User: What chemical problem does this site pose? The target is a Rhodobacterales protein containing a type IV Mrr restriction endonuclease domain, and the binder is a nanobody.

Target sequence: MKNVFLARRIVRLIEGAKINVTTEAASHSAIAALLAAQGMDVRSEVRLSAKSRVDLMVETIAIEVKTGHRRADILRQIKRYSEIDEVSEVILATAIAFPKSIKELGGKKLHIASLSRGWL

Starting nanobody: DVQLVESGGGLVHPGGSLRLSCAASGRTFSINKMGWFRQAPGKDREFVAAISFIGRKTYYADSVQGRFTISRDNDKNSVYLQMNSLKPEDTAVYYCAATNLLAFSGKPESFDYWGRGTQVTVSS

Expert: The site mixes greasy and charged side chains on strands bordered by largely acidic loops. A binder must cover nonpolar surface while compensating any polar groups it pulls out of water. All structures and outcomes here come from computation, not measurement. Numbering is sequential along each chain, without an antibody scheme. Each trial edits the parent, the best design so far, and the starting nanobody has no reliably predicted pose.

User: If I introduce I54->T in CDR2, where no contacts can be assigned yet, does predicted binding go down?

Expert: Yes, it drops, and the edit is discarded. The pose remains uncertain, so contacts cannot explain why.

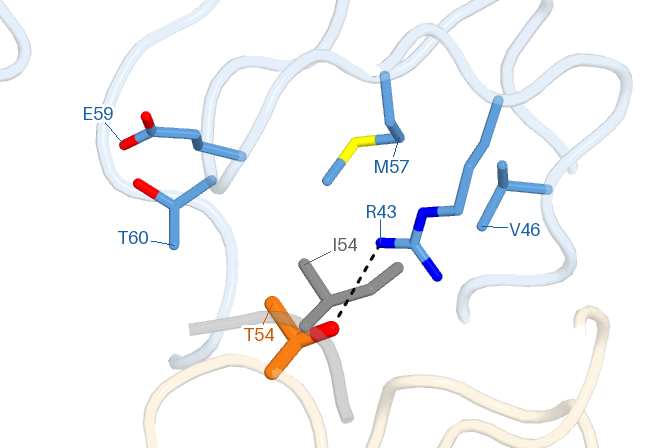
I54->T near target R43, V46, M57, E59 and T60, with the old side chain gray, the new one orange and target residues blue. These views use one predicted model apiece and draw its polar contacts as dashes; the text counts only contacts that most of the models share.

User: How should K33->T, Y59->F and L102->M together, one in each CDR, rank against that same parent?

Expert: Below it in predicted binding. There is still no dependable pose, and no single edit can be blamed.

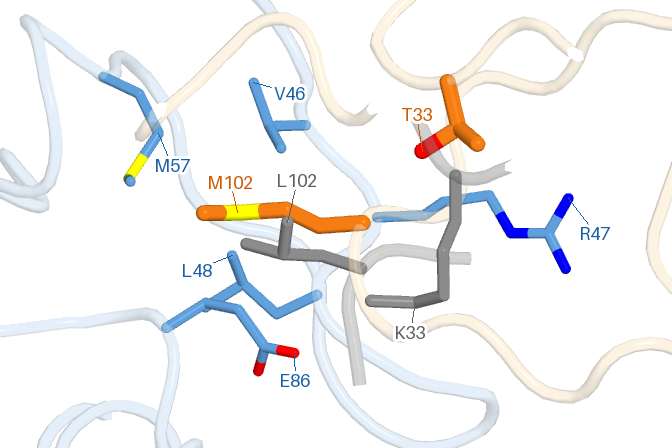
L102->M and K33->T, with target V46, R47, L48, M57 and E86.

User: Up, down or flat for G55->W in CDR2 with L102->M, again without known contacts?

Expert: Down, as modelled, with the pose unresolved. Both rejected combinations contain L102->M, but it is never tested alone.

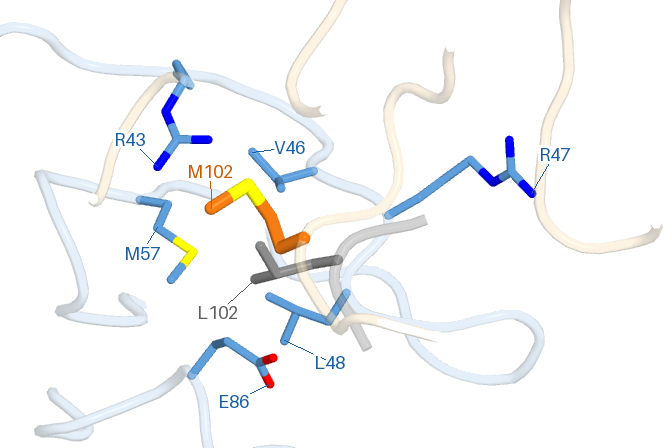
L102->M, with target R43, V46, R47, L48, M57 and E86.

User: L101 in CDR3 has no assignable partner either. After L101->I, is binding expected to fall?

Expert: No, it rises, and this becomes the parent. A credible pose emerges, with I101 resting against target R47 and S49. Isoleucine branches closer to the backbone and favors extended conformations, which may help CDR3 lie along the target strand.

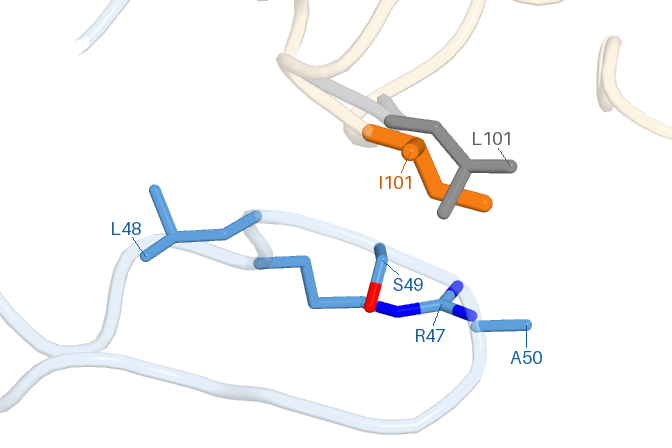
L101->I, with target R47, L48, S49 and A50.

User: Binder S52 grazes target E86, and N100 hydrogen-bonds to target R47. If I introduce S52->N and N100->Y, does predicted binding go down?

Expert: No, it holds about steady, and the parent stays. N52 still grazes E86, while Y100 only brushes R47. Either that hydrogen bond matters little or the edits offset each other.

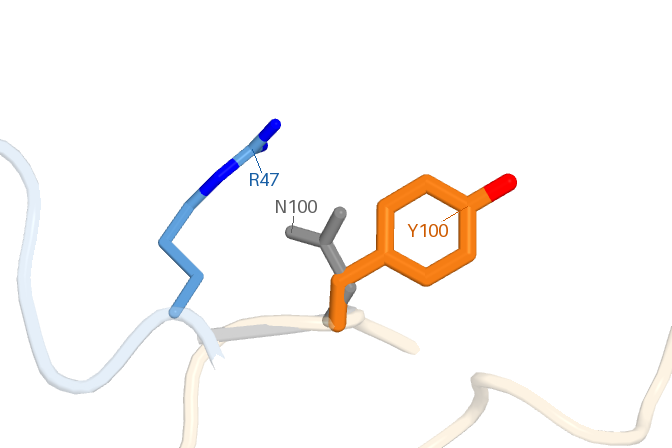
N100->Y, with target R47.

User: How should S52->Y alone rank, replacing the serine that skims target E86?

Expert: Below the parent in the predictions, so it is dropped. The pose becomes unreliable, suggesting that this spot lacks room for an aromatic ring.

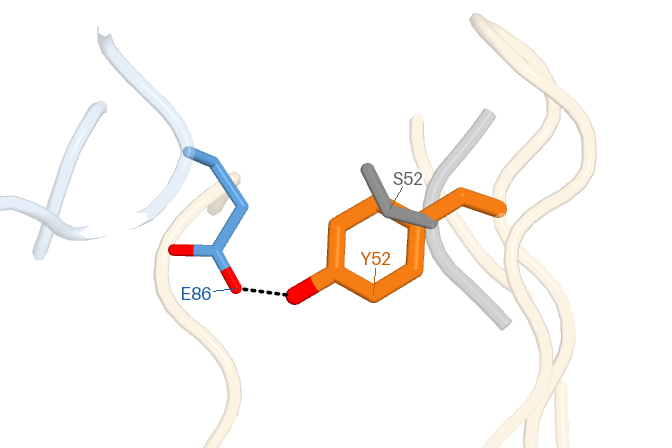
S52->Y, with target E86.

User: In CDR3, T99 has no lasting contact and N100 has its hydrogen bond to target R47. Up, down or flat for T99->D with N100->E?

Expert: Up, by prediction, and both are kept. E100 forms a salt bridge with R47, D99 finds no stable partner, and binder I54 now packs against target V46. Pairing the arginine with a carboxylate is the likeliest reason, though neither edit is isolated.

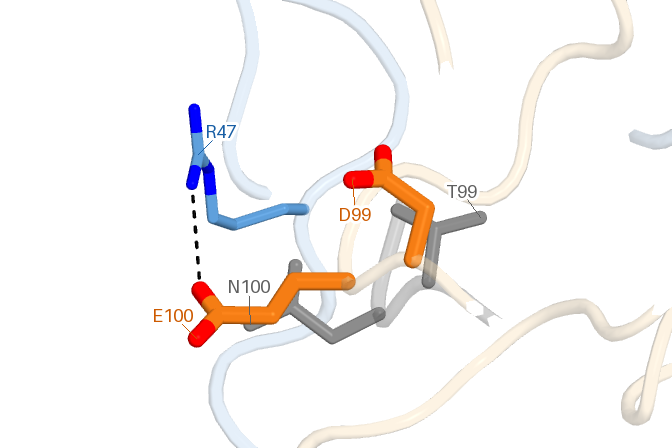
N100->E and T99->D, with target R47.

User: Binder F29 brushes target R43, I54 lies against target R43, V46 and M57, and G106 has no persistent contact. After F29->S, I54->T and G106->P, is modelled binding lower?

Expert: No, it is higher, and all three carry forward. T54 keeps the packing on R43 and M57 and hydrogen-bonds to the backbone of target E59. S29 still only brushes R43, and P106 has no steady partner.

Elsewhere, the binder's I31 backbone hydrogen-bonds to R43 and L102 takes over the packing on V46, although A103 leaves target I84 and binder R72 comes near the like-charged R43. Credit cannot be divided here. Threonine lost out earlier, so its hydroxyl may help only once the pose is established.

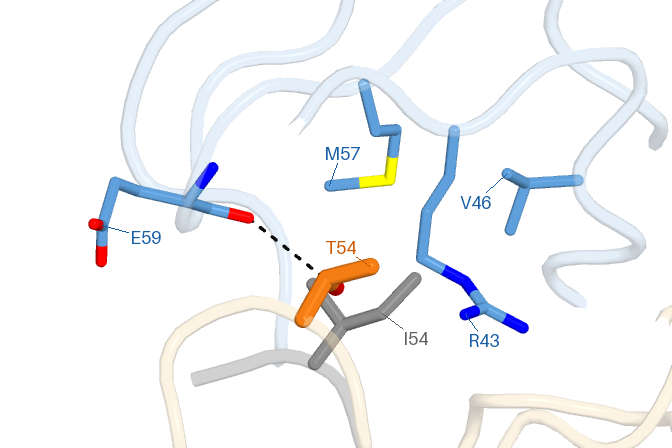
I54->T, with target R43, V46, M57 and E59.

User: T54 now touches target R43, M57 and the E59 backbone. If I introduce T54->W, does predicted binding go down?

Expert: Yes, sharply, so threonine stays. W54 retains only the R43 packing, and binder L102 loses target V46. Binder A103 regains target I84 and R72 moves away from R43, but that does not compensate. The bulky ring probably shifts the binder out of its fit.

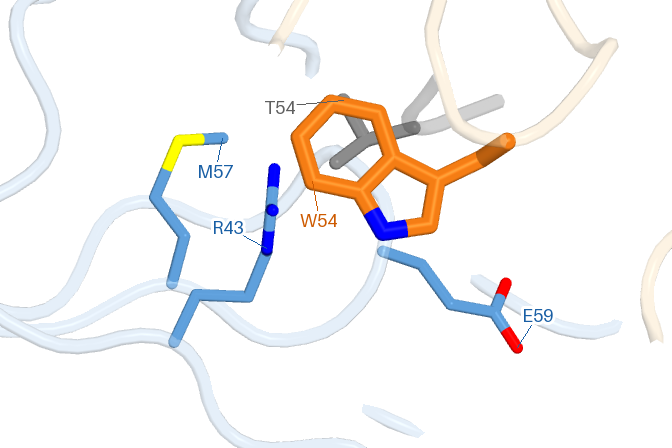
T54->W, with the old binder laid onto the new pose and target R43, M57 and E59 drawn.

User: Neither R56 in CDR2 nor D112 in CDR3 touches the target consistently. How should R56->G with D112->A rank?

Expert: Above the parent in computed binding, and both edits are retained. Neither new residue makes a lasting contact, so the interface does not explain the gain. An effect on loop shape is possible.

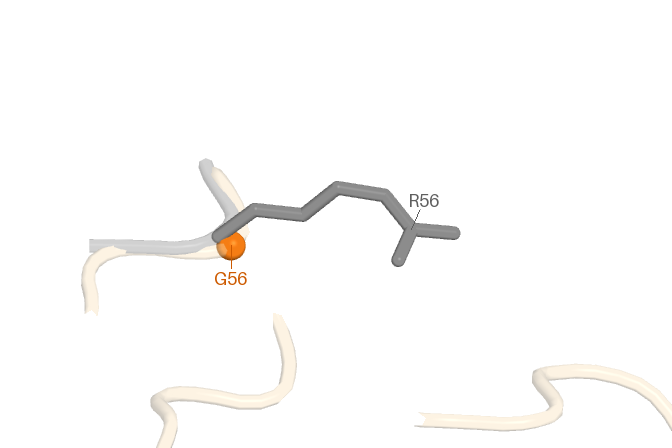
R56->G, with no target residue close enough to draw.

User: F104 in CDR3 hydrogen-bonds through its backbone to target E86. Up, down or flat for F104->R?

Expert: Down, in the model, and it is rejected. The backbone bond survives, and binder K57 even gains contacts with target E86 and the D85 backbone, so contacts do not account for the loss. R104 forms no salt bridge, and the phenyl ring may have been supporting the loop.

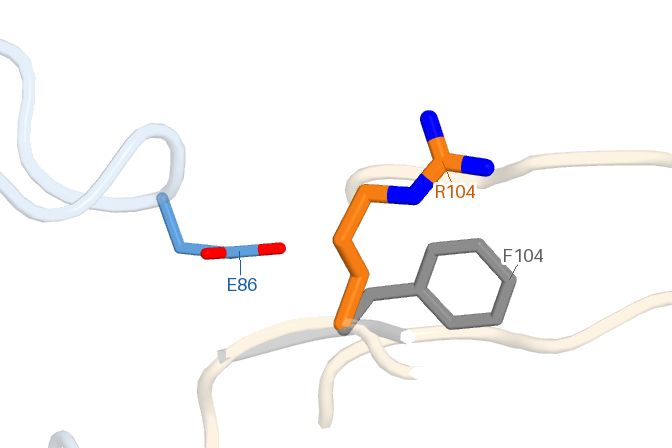
F104->R, with target E86.

User: Binder S52 still just skims target E86. After S52->G, is binding predicted to fall?

Expert: No, it stays about level, and the parent is unchanged. G52 loses that faint contact at no evident cost. Given the asparagine and tyrosine results, this position seems to contribute little but to limit size.

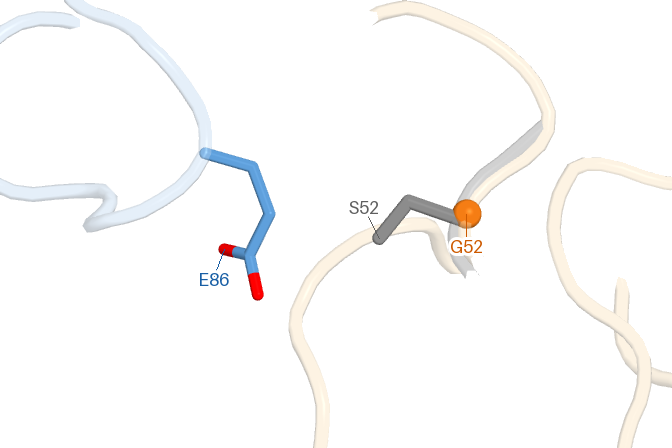
S52->G, with target E86.

User: F53 in CDR2 packs against target R43. If I introduce F53->L, does predicted binding go down?

Expert: No, it goes up, giving a new parent. L53 only grazes R43, and binder R72 is no longer close to that arginine. The smaller side chain may let the loop settle with less charge repulsion.

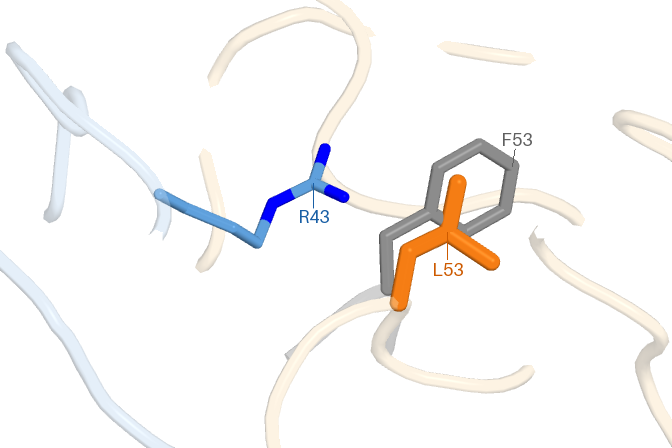
F53->L, with target R43.

User: How should T54->I rank in this background, where threonine packs on target R43 and M57 and bonds to the E59 backbone?

Expert: Below the parent, as predicted, so T54 remains. I54 packs on R43, V46 and M57, and binder A103 reaches target I84. However, the E59 hydrogen bond disappears, as does the one between binder I31 and R43. In this pose, those bonds appear to be worth more than extra nonpolar contact.

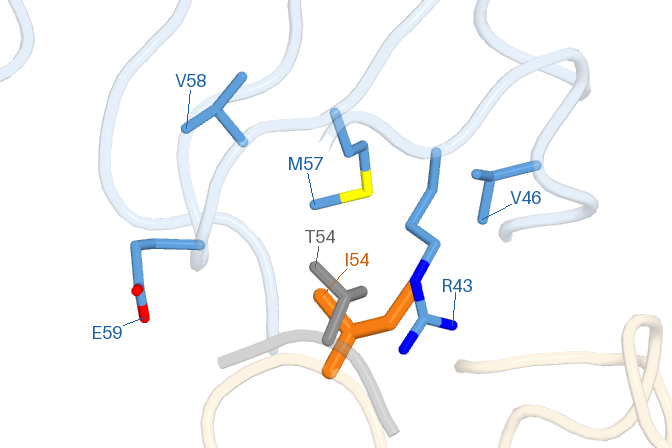
T54->I, with target R43, V46, M57, V58 and E59.

User: S30 in CDR1 has no stable contact. Up, down or flat for S30->G?

Expert: Roughly flat in the predictions, so it is not adopted. G30 has no partner either. Framework residue K76 gains packing and a salt bridge with target D41, without apparent benefit, perhaps because exposed ion pairs compete with water.

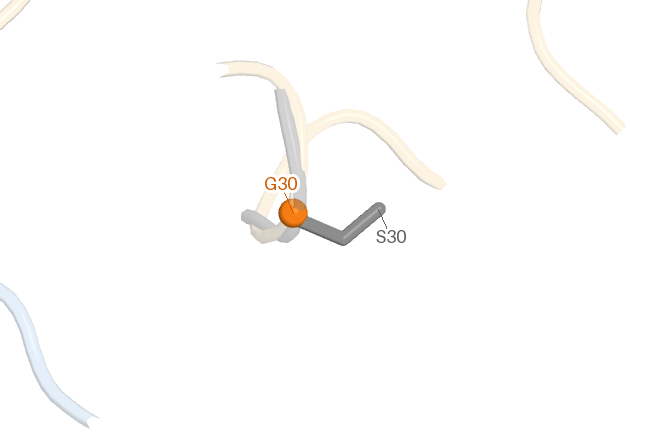
S30->G, with no target residue close enough to draw.

User: Which design is best overall?

Expert: The one carrying F29->S, F53->L, I54->T, R56->G, T99->D, N100->E, L101->I, G106->P and D112->A. It has a confidently modelled interface and is predicted to bind far better than the start.

Its sequence: DVQLVESGGGLVHPGGSLRLSCAASGRTSSINKMGWFRQAPGKDREFVAAISLTGGKTYYADSVQGRFTISRDNDKNSVYLQMNSLKPEDTAVYYCAADEILAFSPKPESFAYWGRGTQVTVSS

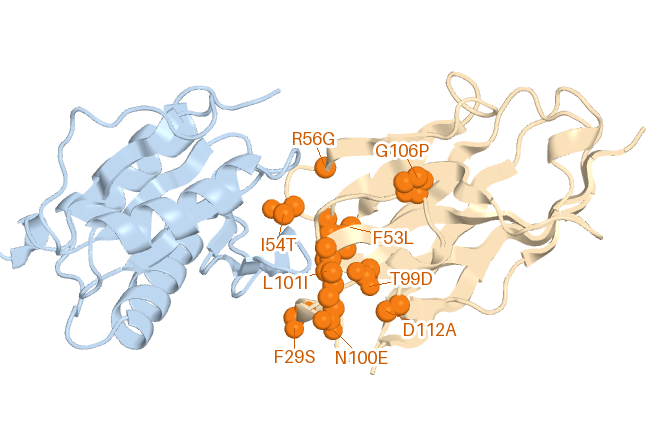
The whole final complex, with the target pale blue, the binder pale orange and side chains that differ from the start as orange spheres.

User: So what does this target want from a binder?

Expert: The predictions favor a CDR3 running along the target strand, with binder L102 and A103 pairing backbone to backbone with target R47 and L48. They favor an acid at binder position 100 for R47, isoleucine at 101 against R47 and S49, and a nonpolar side chain like L102 to cover target V46, L48 and M57.

Around that core, hydrogen bonds hold the target's charged residues: R43 through binder N32 and the I31 backbone, and E86 through binder Y59 and the F104 backbone. Position 54 does best with threonine, which is small enough to pack on target R43 and M57 while bonding to the E59 backbone, and leucine is preferred to phenylalanine at 53.

The predictions argue against large rings at binder positions 52 and 54, arginine at 104, and trading the hydroxyl at 54 for more nonpolar packing once the pose is established.